Fitting an antibody to a DUF7660 protein

This site on a DUF7660 domain-containing protein from Bacteroidota poses a mixed chemical problem. Its helices and loops set acidic side chains beside tyrosines and an isoleucine, so a binder must cover nonpolar surface while accommodating charge. The structures here are computed, and every verdict on binding is a prediction drawn from them rather than a measurement.

Target: MVNQLYELKVTDRMSFIKFLDLLHQDLLEQPETWENKTLSDFLEALAAYTKDIQGYYDNTDANVDAEKAAWSTFADIFKGAKIYE

Starting antibody Fv: VH: QVQLVESGGGVVRPGRSLRLSCAASGFNFGLRWMNWVRQAPGKGLEWVAYILPESGIIYYRDSVKGRFTISRDDSKNTLYLQMNSLRTEDTAVYYCARLISKNDDPSVQDGGLDVWGLGTTVTVSS VL: DIVMTQSPLSLSVTPGEPASISCRSSQSADESSRRNGVDWYLQKPGHSPQLLIYLDSNRASGVPDRFSGSGSGTEYTLKISRVEAEDVGVYYCMQKLGFQRTFGQGTKLEIK

Predicted complex (target, then binder):
């Protein structure tokens, strides 16, 4: 099954809005794919994954500096928080 | 029956490549965080790499970074480890292991490698 | 890199007596993150490892209540209240810190 959530390129405010709609729909339609499906769990995971994401970028040679705000980095953080445990 | 079965081990010379496979059954593989852990003869456990579900987020131990590639094919319920530029120090039994999930039991906290395979042996020698 | 140091490296215990194994981490875990912590594994002779304790103190399914884990920061302990013959093997701690995963060197438990 093709999932637009993982195919969408997030580069600006408009694509981020679409990304958030897709992420919300993903939770509603496929909650079993989420480790962090309560607000409390997701917010905790957001904080943890944001703290750790530079390690991921460095380990995979992504050449991303998490200190620089970017719409794509925020989308990565939200996607990671879905499953980060 | 939840099972993980590794294969693809063998004896090779330094500098060569091997591809390990881990066949999963009895659970929804595509939803699970998967790991490779190795154990050199007579030595302790050493974590190698893991790959997260769906997004494909990947992390490697430093000593294998750039030489090993973890991957998954969720349609085949199979985890892979492509091992290139093998060194004698890579000689070990390689286990695949599954991370526990709150979706199996909502009272379970995060973490822990709850299911392990039997391992496959890789020997790198001249 | 994180180093996990187990002590003792070897333990010989009379059946029915308690045992205690400790792990010291070279780097303190961020205790505000519930993902950081220490797991404990047992590898019985000739077998693959099995999970005993995860995130410091949670017993895995099917693990007897004579096994308990505790600790925080840099110090972690696995206790067995009454050792049985089936408990022989090598015990490993593993620290989870962010994305990093590091096993201790192992503690071999034998029956006297």
């Amino acid at each position: 099954m093709v999932n637009q959530l993982y195919e969408l390129k997030v580069t600006d405010r408009m694509s981020f809005i679409k990304f958030l709609d897709l992420l919300h729909q993903d939770l509603l339609e496929q909650p079993e794919t989420w480790e962090n499906k309560t607000l409390s769990d997701f917010l905790e995971a957001l904080a943890a994954y944001t703290k750790d994401i530079q390690g991921y970028y460095d380990n995979t040679d992504a050449n991303v500096d998490a200190e620089k705000a970017a719409w794509s980095t925020f989308a990565d953080i939200f996607k990671g928080a879905k499953i980060y445990e | 029956q939840v099972q993980l079965v590794e294969s693809g081990g063998g004896v090779v010379r330094p500098g060569r490549s091997l591809r390990l496979s881990c066949a999963a059954s009895g659970f929804n593989f595509g939803l699970r965080w998967m790991n490779w852990v190795r154990q050199a003869p007579g030595k302790g456990l050493e974590w190698v790499a893991y790959i997260l579900p769906e997004s494909g987020i990947i992390y490697y131990r430093d000593s294998v970074k750039g030489r090993f590639t973890i991957s998954r094919d969720d349609s085949k319920n199979t985890l892979y480890l492509q091992m290139n530029s093998l060194r004698t120090e890579d000689t070990a039994v390689y286990y695949c292991a599954r991370l526990i999930s709150k979706n199996d039991d909502p009272s379970v906290q995060d973490g822990g490698l709850d299911v392990w395979g039997l391992g496959t042996t890789v020997t790198v020698s001249s | 890199d994180i180093v996990m140091t187990q002590s003792p490296l070897s333990l010989s215990v009379t059946p029915g007596e308690p045992a205690s194994i400790s792990c010291r981490s070279s780097q303190s875990a961020d205790e505000s993150s519930r993902r950081n912590g220490v797991d404990w594994y047992l590898q019985k002779p000739g077998h693959s490892p099995q999970l005993l304790i995860y995130l410091d103190s949670n017993r895995a399914s099917g693990v007897p209540d004579r096994f308990s884990g505790s600790g925080s920061g840099t110090e972690y302990t696995l206790k067995i209240s009454r050792v049985e013959a089936e408990d022989v093997g090598v015990y490993y701690c593993m620290q989870k810190l962010g994305f990093q995963r590091t096993f201790g060197q192992g503690t071999k438990l034998e029956i006297k």

Numbering is sequential along each chain. Binder residues are marked heavy or light, and all others belong to the target. Each variant is made from and compared with the current lead, initially the starting design.

1. Problem: Light Gly98 grazes Asp52 and Tyr84, while light Phe99 rests against both, plus Tyr49 and Tyr56. Do light glycine 98 to tryptophan and light phenylalanine 99 to leucine make the binder stick better? Solution: Yes, predicted binding improves, and this becomes the current lead. The tryptophan hydrogen-bonds to Asp52, the leucine covers Asp52, Gly55 and Tyr56, and heavy Tyr50 now reaches Tyr56. A better fit around Tyr56 may be responsible.

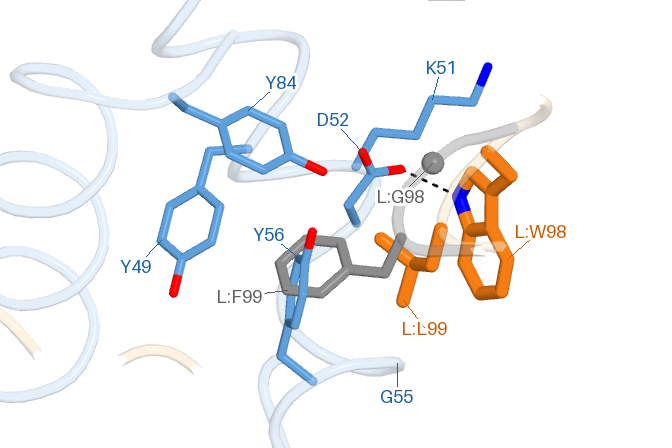
Light glycine 98 to tryptophan and phenylalanine 99 to leucine near Asp52, Tyr56 and Tyr84, with old side chains gray, new ones orange and target residues blue. Dashes in these pictures mark polar contacts in a single prediction; the text goes by what most predictions agree on, which may be fewer bonds.

2. Problem: Heavy Pro53 touches Ile83, heavy Tyr59 lies against Tyr56 and Asn59, and light Arg34 salt-bridges Glu44. Do heavy proline 53 to tyrosine, heavy tyrosine 59 to threonine and light arginine 34 to asparagine strengthen the hold? Solution: No, predicted binding gets far weaker. No reliable pose emerges, so lost ring packing and charge pairing are only possible causes.

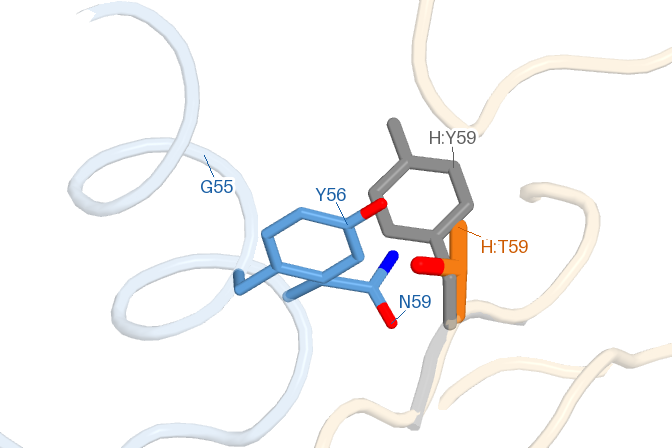
Heavy tyrosine 59 to threonine near Tyr56 and Asn59, overlaid on the earlier pose.

3. Problem: Heavy Leu52 contacts Ile83, heavy Ile58 contacts Thr60, and light Arg34 pairs with Glu44. Should heavy leucine 52 to phenylalanine, heavy isoleucine 58 to tyrosine and light arginine 34 to histidine increase affinity? Solution: No, a large decrease is expected. All three keep their partners and the phenylalanine adds Tyr84, but the salt bridge becomes a hydrogen bond and heavy Tyr50 leaves Tyr56. Those losses may outweigh the added packing.

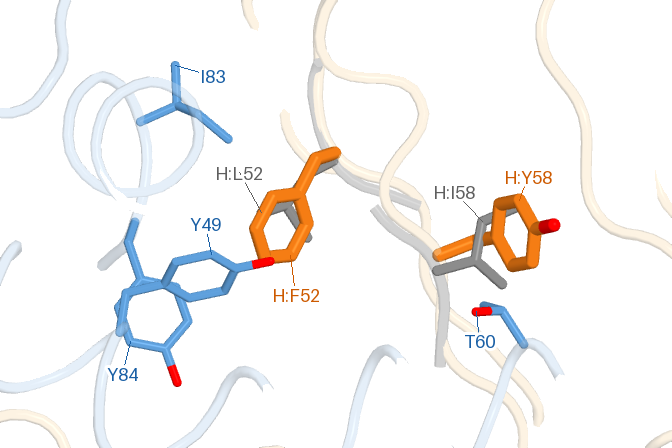
Heavy isoleucine 58 to tyrosine and leucine 52 to phenylalanine near Thr60, Ile83 and Tyr84.

4. Problem: Heavy Leu52 meets Ile83, heavy Ile58 meets Thr60, heavy Tyr59 covers Tyr56 and Asn59, and light Trp98 hydrogen-bonds to Asp52. What is the effect of heavy leucine 52 to isoleucine, heavy isoleucine 58 to valine, heavy tyrosine 59 to lysine and light tryptophan 98 to proline? Solution: Strongly negative, by prediction. The variant cannot be placed with confidence, leaving the cause open.

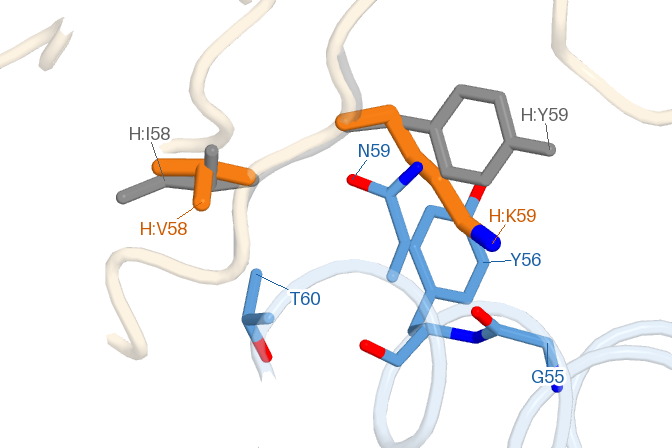
Heavy tyrosine 59 to lysine and isoleucine 58 to valine near Tyr56, Asn59 and Thr60, overlaid on the earlier pose.

5. Problem: Heavy Leu52 and heavy Ile58 touch Ile83 and Thr60 respectively, while heavy Gly56 has no steady partner. Do heavy leucine 52 to serine, heavy glycine 56 to isoleucine and heavy isoleucine 58 to glutamine weaken or strengthen binding? Solution: They strengthen predicted binding and are carried forward. The serine keeps Ile83, the glutamine makes only glancing contacts, and the new isoleucine nestles against Tyr6, Lys79 and Ile83. Heavy Trp33 and heavy Ile57 also close on Ile83, whose burial probably outweighs lost hydrogen bonds to Glu35.

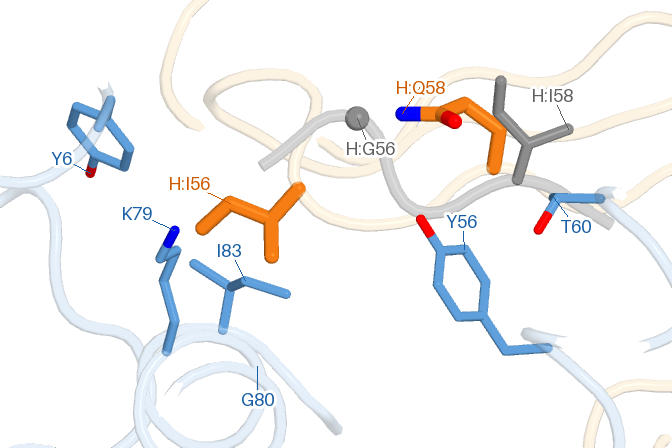
Heavy glycine 56 to isoleucine and isoleucine 58 to glutamine near Tyr6, Thr60, Lys79 and Ile83.

6. Problem: Heavy Tyr59 covers Tyr56 and Asn59, heavy Leu99 brushes Glu85, and light Leu99 contacts Asp52, Gly55, Tyr56 and Tyr84. After heavy tyrosine 59 to serine, heavy leucine 99 to tyrosine and light leucine 99 to aspartate, does the binder attach better? Solution: No, it is predicted to attach far less well. The serine hydrogen-bonds to Asn59, the tyrosine finds no steady partner, and the aspartate brings negative charge beside Asp52 despite a backbone hydrogen bond. Repulsion and an uncovered Tyr56 are plausible costs.

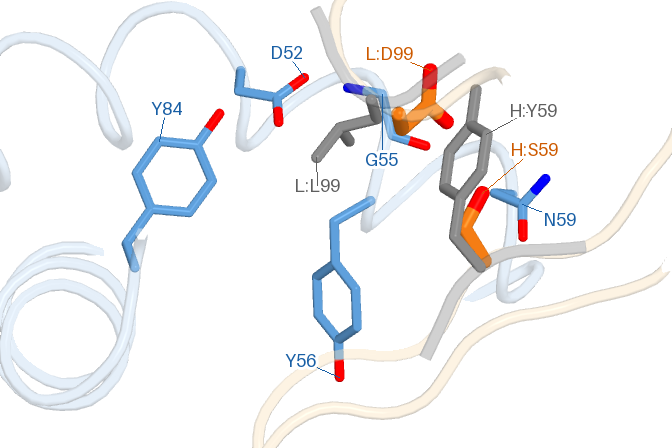
Light leucine 99 to aspartate and heavy tyrosine 59 to serine near Asp52, Tyr56 and Asn59.

7. Problem: Heavy Glu54 hydrogen-bonds to Tyr6 and salt-bridges Lys82, heavy Ser101 skims Glu35 and Glu85, and light Leu99 covers the Tyr56 patch. Do heavy glutamate 54 to serine, heavy serine 101 to methionine and light leucine 99 to methionine make the binder stick better? Solution: No, computed binding is much worse. Losing the Lys82 pairing may matter, but the pose is too uncertain to tell.

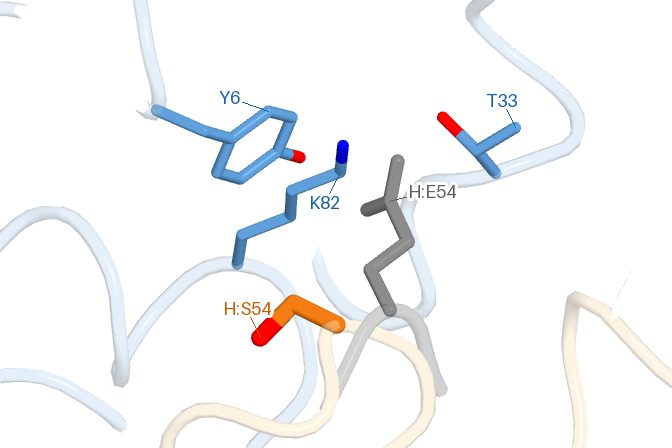
Heavy glutamate 54 to serine near Tyr6 and Lys82, overlaid on the earlier pose.

8. Problem: Heavy Ile57 sits among Tyr49, Tyr56, Ile83 and Tyr84, and heavy Asn103 hydrogen-bonds to Lys37. Light Arg34 touches Glu44, while light Arg35 salt-bridges it and bonds to the Tyr84 and Glu85 backbone. Do heavy isoleucine 57 to leucine, heavy asparagine 103 to glutamine, light arginine 34 to leucine and light arginine 35 to glycine strengthen the hold? Solution: No, predicted binding gets weaker. Heavy Leu57 keeps the same neighbors, but the other replacements make little or no contact. Removing positive charge from an acidic surface probably contributes.

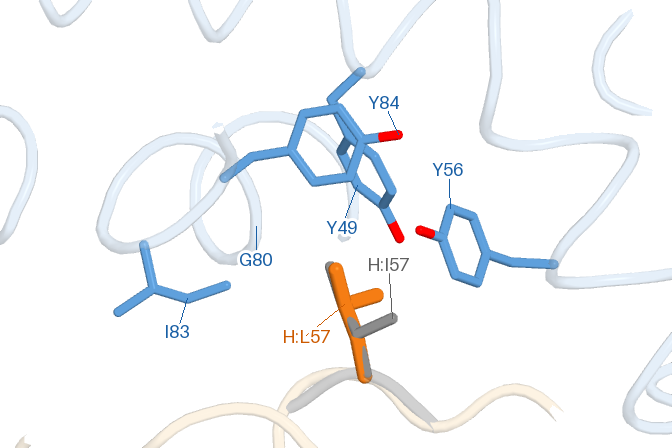
Heavy isoleucine 57 to leucine among Tyr49, Tyr56, Ile83 and Tyr84.

9. Problem: Heavy Trp33 spans Ile83 to Glu85 and hydrogen-bonds to the Ile83 backbone, heavy Asn103 bonds to Lys37, and light Asp30 lacks a steady contact. Should heavy tryptophan 33 to phenylalanine, heavy asparagine 103 to leucine and light aspartate 30 to glutamate increase affinity? Solution: No, a decrease is expected. The phenylalanine touches only Ile83, the leucine meets Trp34 and Glu35, and the glutamate stays unengaged. The smaller ring, lacking tryptophan's NH donor, may explain the drop.

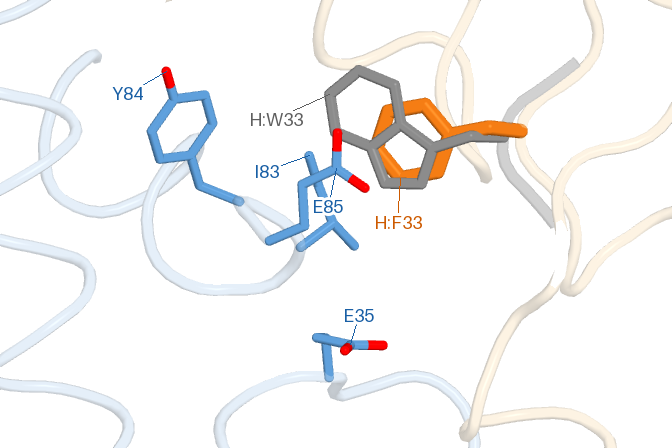
Heavy tryptophan 33 to phenylalanine near Ile83, Tyr84 and Glu85.

10. Problem: Heavy Tyr59 leans on Tyr56 and Asn59, heavy Ser101 grazes Glu35 and Glu85, and heavy Asn103 bonds to Lys37. What is the effect of heavy tyrosine 59 to serine, heavy serine 101 to asparagine and heavy asparagine 103 to histidine? Solution: The predicted effect is strongly negative. The new asparagine and histidine scarcely engage, and the serine hydrogen-bonds to Asn59 as heavy Tyr60 loses its backbone bond there. A small polar group seems a poor substitute for ring packing.

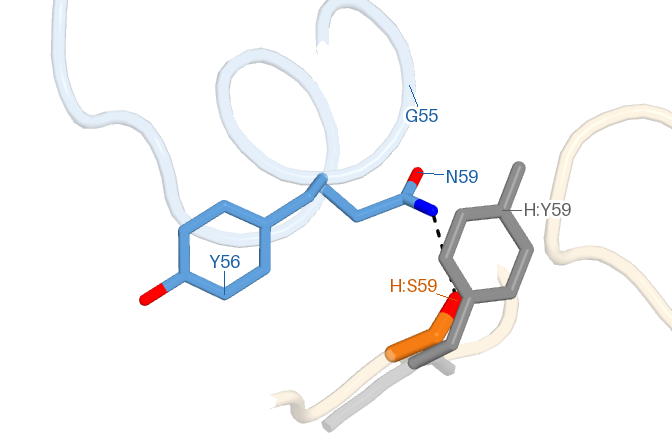
Heavy tyrosine 59 to serine near Gly55, Tyr56 and Asn59.

11. Problem: Heavy Ser52 touches Ile83, and light Trp98 now rests on Lys51 and Asp52. Do heavy serine 52 to glycine and light tryptophan 98 to glycine weaken or strengthen binding? Solution: Neither; predicted binding is about steady, and the current lead stays. Heavy Gly52 loses Ile83, while light Gly98 only brushes Asp52 and Tyr84. Either the lost contacts matter little or the substitutions offset each other.

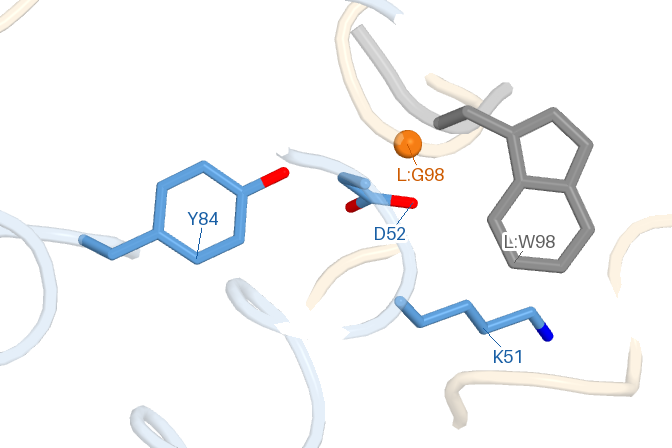
Light tryptophan 98 to glycine near Lys51, Asp52 and Tyr84.

12. Problem: Heavy Leu31 contacts Thr33, heavy Tyr59 covers Tyr56 and Asn59, and heavy Asn103 bonds to Lys37. After heavy leucine 31 to tyrosine, heavy tyrosine 59 to serine and heavy asparagine 103 to histidine, does the binder attach better? Solution: No, modelled attachment is far poorer. The new tyrosine adds Glu32, the serine bonds to Asn59, and the histidine loses Lys37. Packing against Tyr56 and the heavy Tyr60 backbone bond are again lost, a likely shared cause.

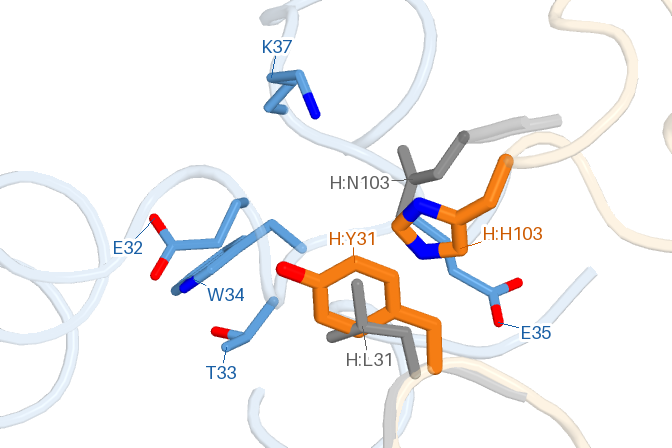
Heavy leucine 31 to tyrosine and asparagine 103 to histidine near Glu32, Thr33 and Lys37.

13. Problem: Heavy Ile57 fits among Tyr49, Tyr56, Ile83 and Tyr84. Does heavy isoleucine 57 to tyrosine make the binder stick better? Solution: No, this substitution alone makes predicted binding far worse. There is no dependable pose, but a bulky, hydroxyl-tipped ring probably overfills the pocket.

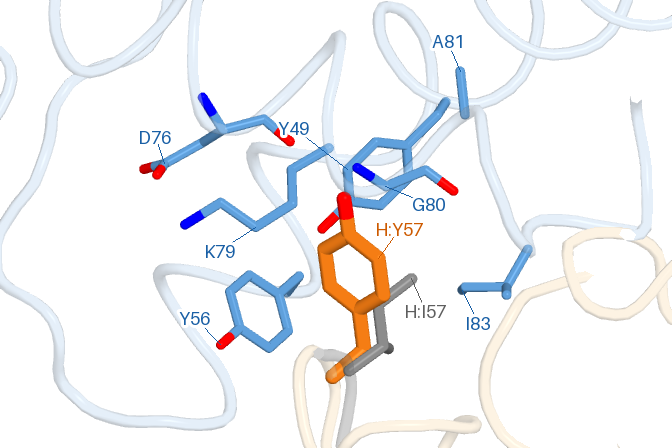
Heavy isoleucine 57 to tyrosine near Tyr49, Tyr56 and Ile83, overlaid on the earlier pose.

14. Problem: Heavy Ser52 touches Ile83, heavy Ile100 and heavy Ser101 skim Glu85, and heavy Asn103 bonds to Lys37. Do heavy serine 52 to arginine, heavy isoleucine 100 to arginine, heavy serine 101 to histidine and heavy asparagine 103 to valine strengthen the hold? Solution: No, computed binding gets much weaker. Arginine might crowd Ile83, though without a trustworthy pose this is conjecture.

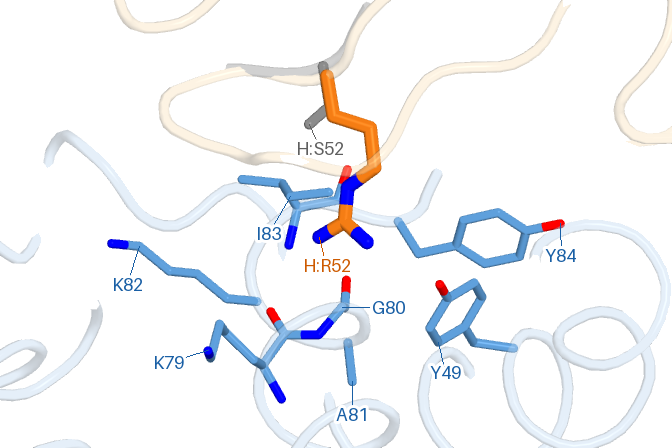
Heavy serine 52 to arginine near Lys82, Ile83 and Tyr84, overlaid on the earlier pose.

15. Problem: Light Trp98 lies against Lys51 and Asp52. Should light tryptophan 98 to glycine, on its own, increase affinity? Solution: Yes, an increase is expected, and this becomes the current lead. The glycine merely grazes Asp52 and Tyr84, so contacts do not explain the gain. The result suggests that losing heavy Ser52 carries a cost in variant 11, and that light Leu99 drives the gain in variant 1.

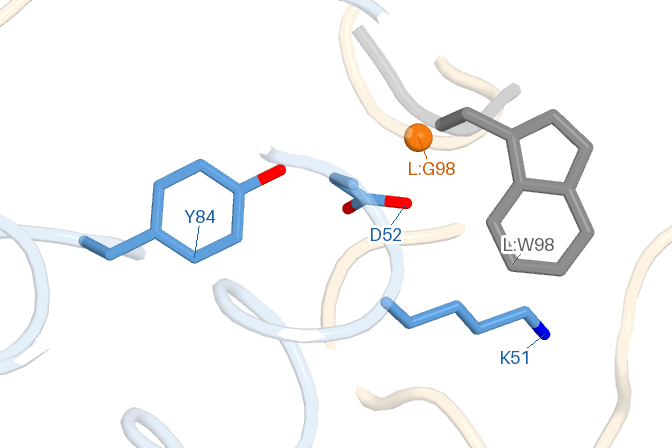
Light tryptophan 98 to glycine beside Lys51, Asp52 and Tyr84.

16. Problem: Light Arg34 salt-bridges Glu44. What is the effect of light arginine 34 to glycine? Solution: Strongly negative for predicted binding. The glycine has no steady contact, heavy Lys102 loses its Asp41 salt bridge, and light Arg35 loses packing against Tyr84. The arginine may support neighboring interactions here, although variant 8 loses it at less cost.

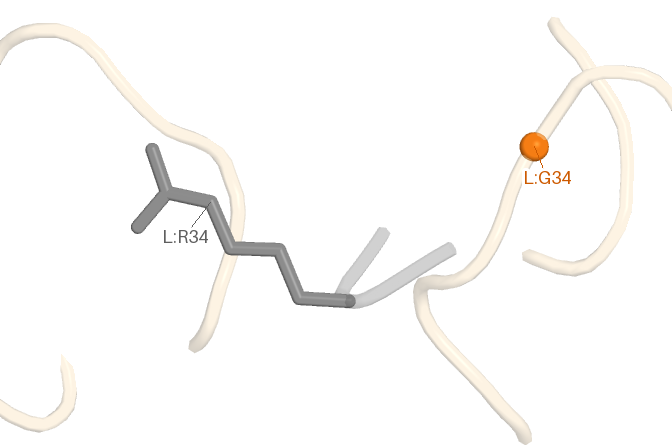
Light arginine 34 to glycine, with the old binder overlaid on the new pose and no target residue near enough to draw.

17. Problem: Heavy Asn28 and heavy Leu99 lack steady contacts, heavy Asn103 bonds to Lys37, and heavy Asp110 lies against Glu85. Do heavy asparagine 28 to threonine, heavy leucine 99 to arginine, heavy asparagine 103 to leucine and heavy aspartate 110 to glycine weaken or strengthen binding? Solution: They strengthen predicted binding and are kept. The threonine and leucine have no steady partners, the arginine brushes Glu85, and the glycine's backbone hydrogen-bonds to it. Less charge repulsion around Glu85 is a plausible reason, but no substitution is isolated.

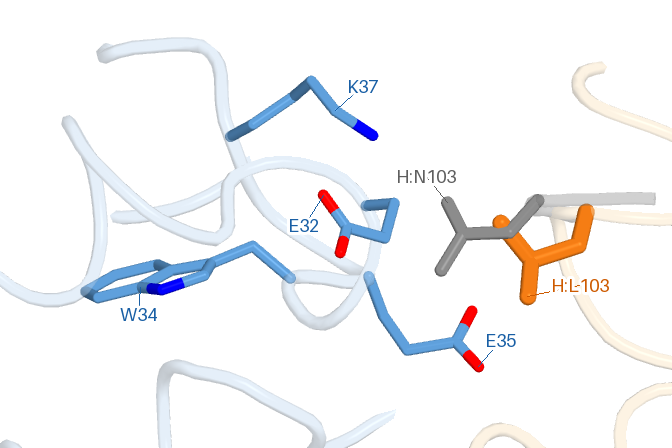
Heavy asparagine 103 to leucine near Glu32, Trp34, Glu35 and Lys37.

Variant 17 is the best overall, with far better predicted binding than the start. It carries light Leu99 and, on the heavy chain, Thr28, Ser52, Ile56, Gln58, Arg99, Leu103 and Gly110.

Final design: VH: QVQLVESGGGVVRPGRSLRLSCAASGFTFGLRWMNWVRQAPGKGLEWVAYISPESIIQYYRDSVKGRFTISRDDSKNTLYLQMNSLRTEDTAVYYCARRISKLDDPSVQGGGLDVWGLGTTVTVSS VL: DIVMTQSPLSLSVTPGEPASISCRSSQSADESSRRNGVDWYLQKPGHSPQLLIYLDSNRASGVPDRFSGSGSGTEYTLKISRVEAEDVGVYYCMQKLGLQRTFGQGTKLEIK

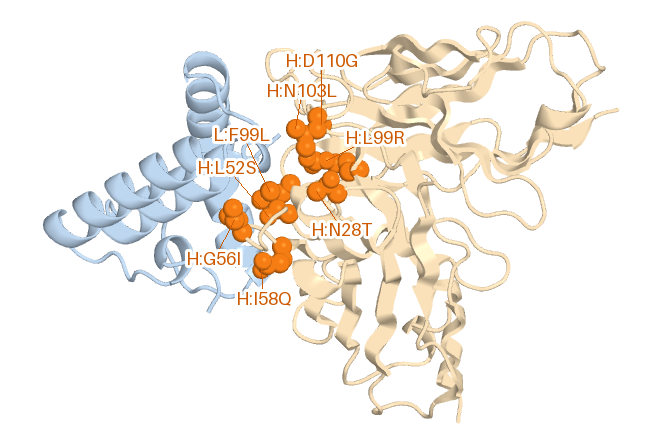
The final complex, with the target pale blue, the binder pale orange and side chains that differ from the start as orange spheres.

The predictions favor close nonpolar packing around Ile83, Tyr84 and Tyr56: tryptophan at heavy 33, aliphatic side chains at heavy 56, heavy 57 and light 99, and tyrosine at heavy 59. Every variant replacing that tyrosine fares far worse, though always alongside other substitutions. A small side chain at heavy 52 appears to suit Ile83, and glycine is preferred to tryptophan at light 98.

Around this core, the predictions favor complementary charge, with heavy Glu54 facing Lys82, heavy Lys102 facing Asp41, and light Arg35 facing Glu44. They also support keeping light Arg34, although it is not among the final model's steady contacts. They disfavor a bulky ring at heavy 57, removal of those light-chain arginines and, more tentatively, acidic side chains beside Asp52 or Glu85.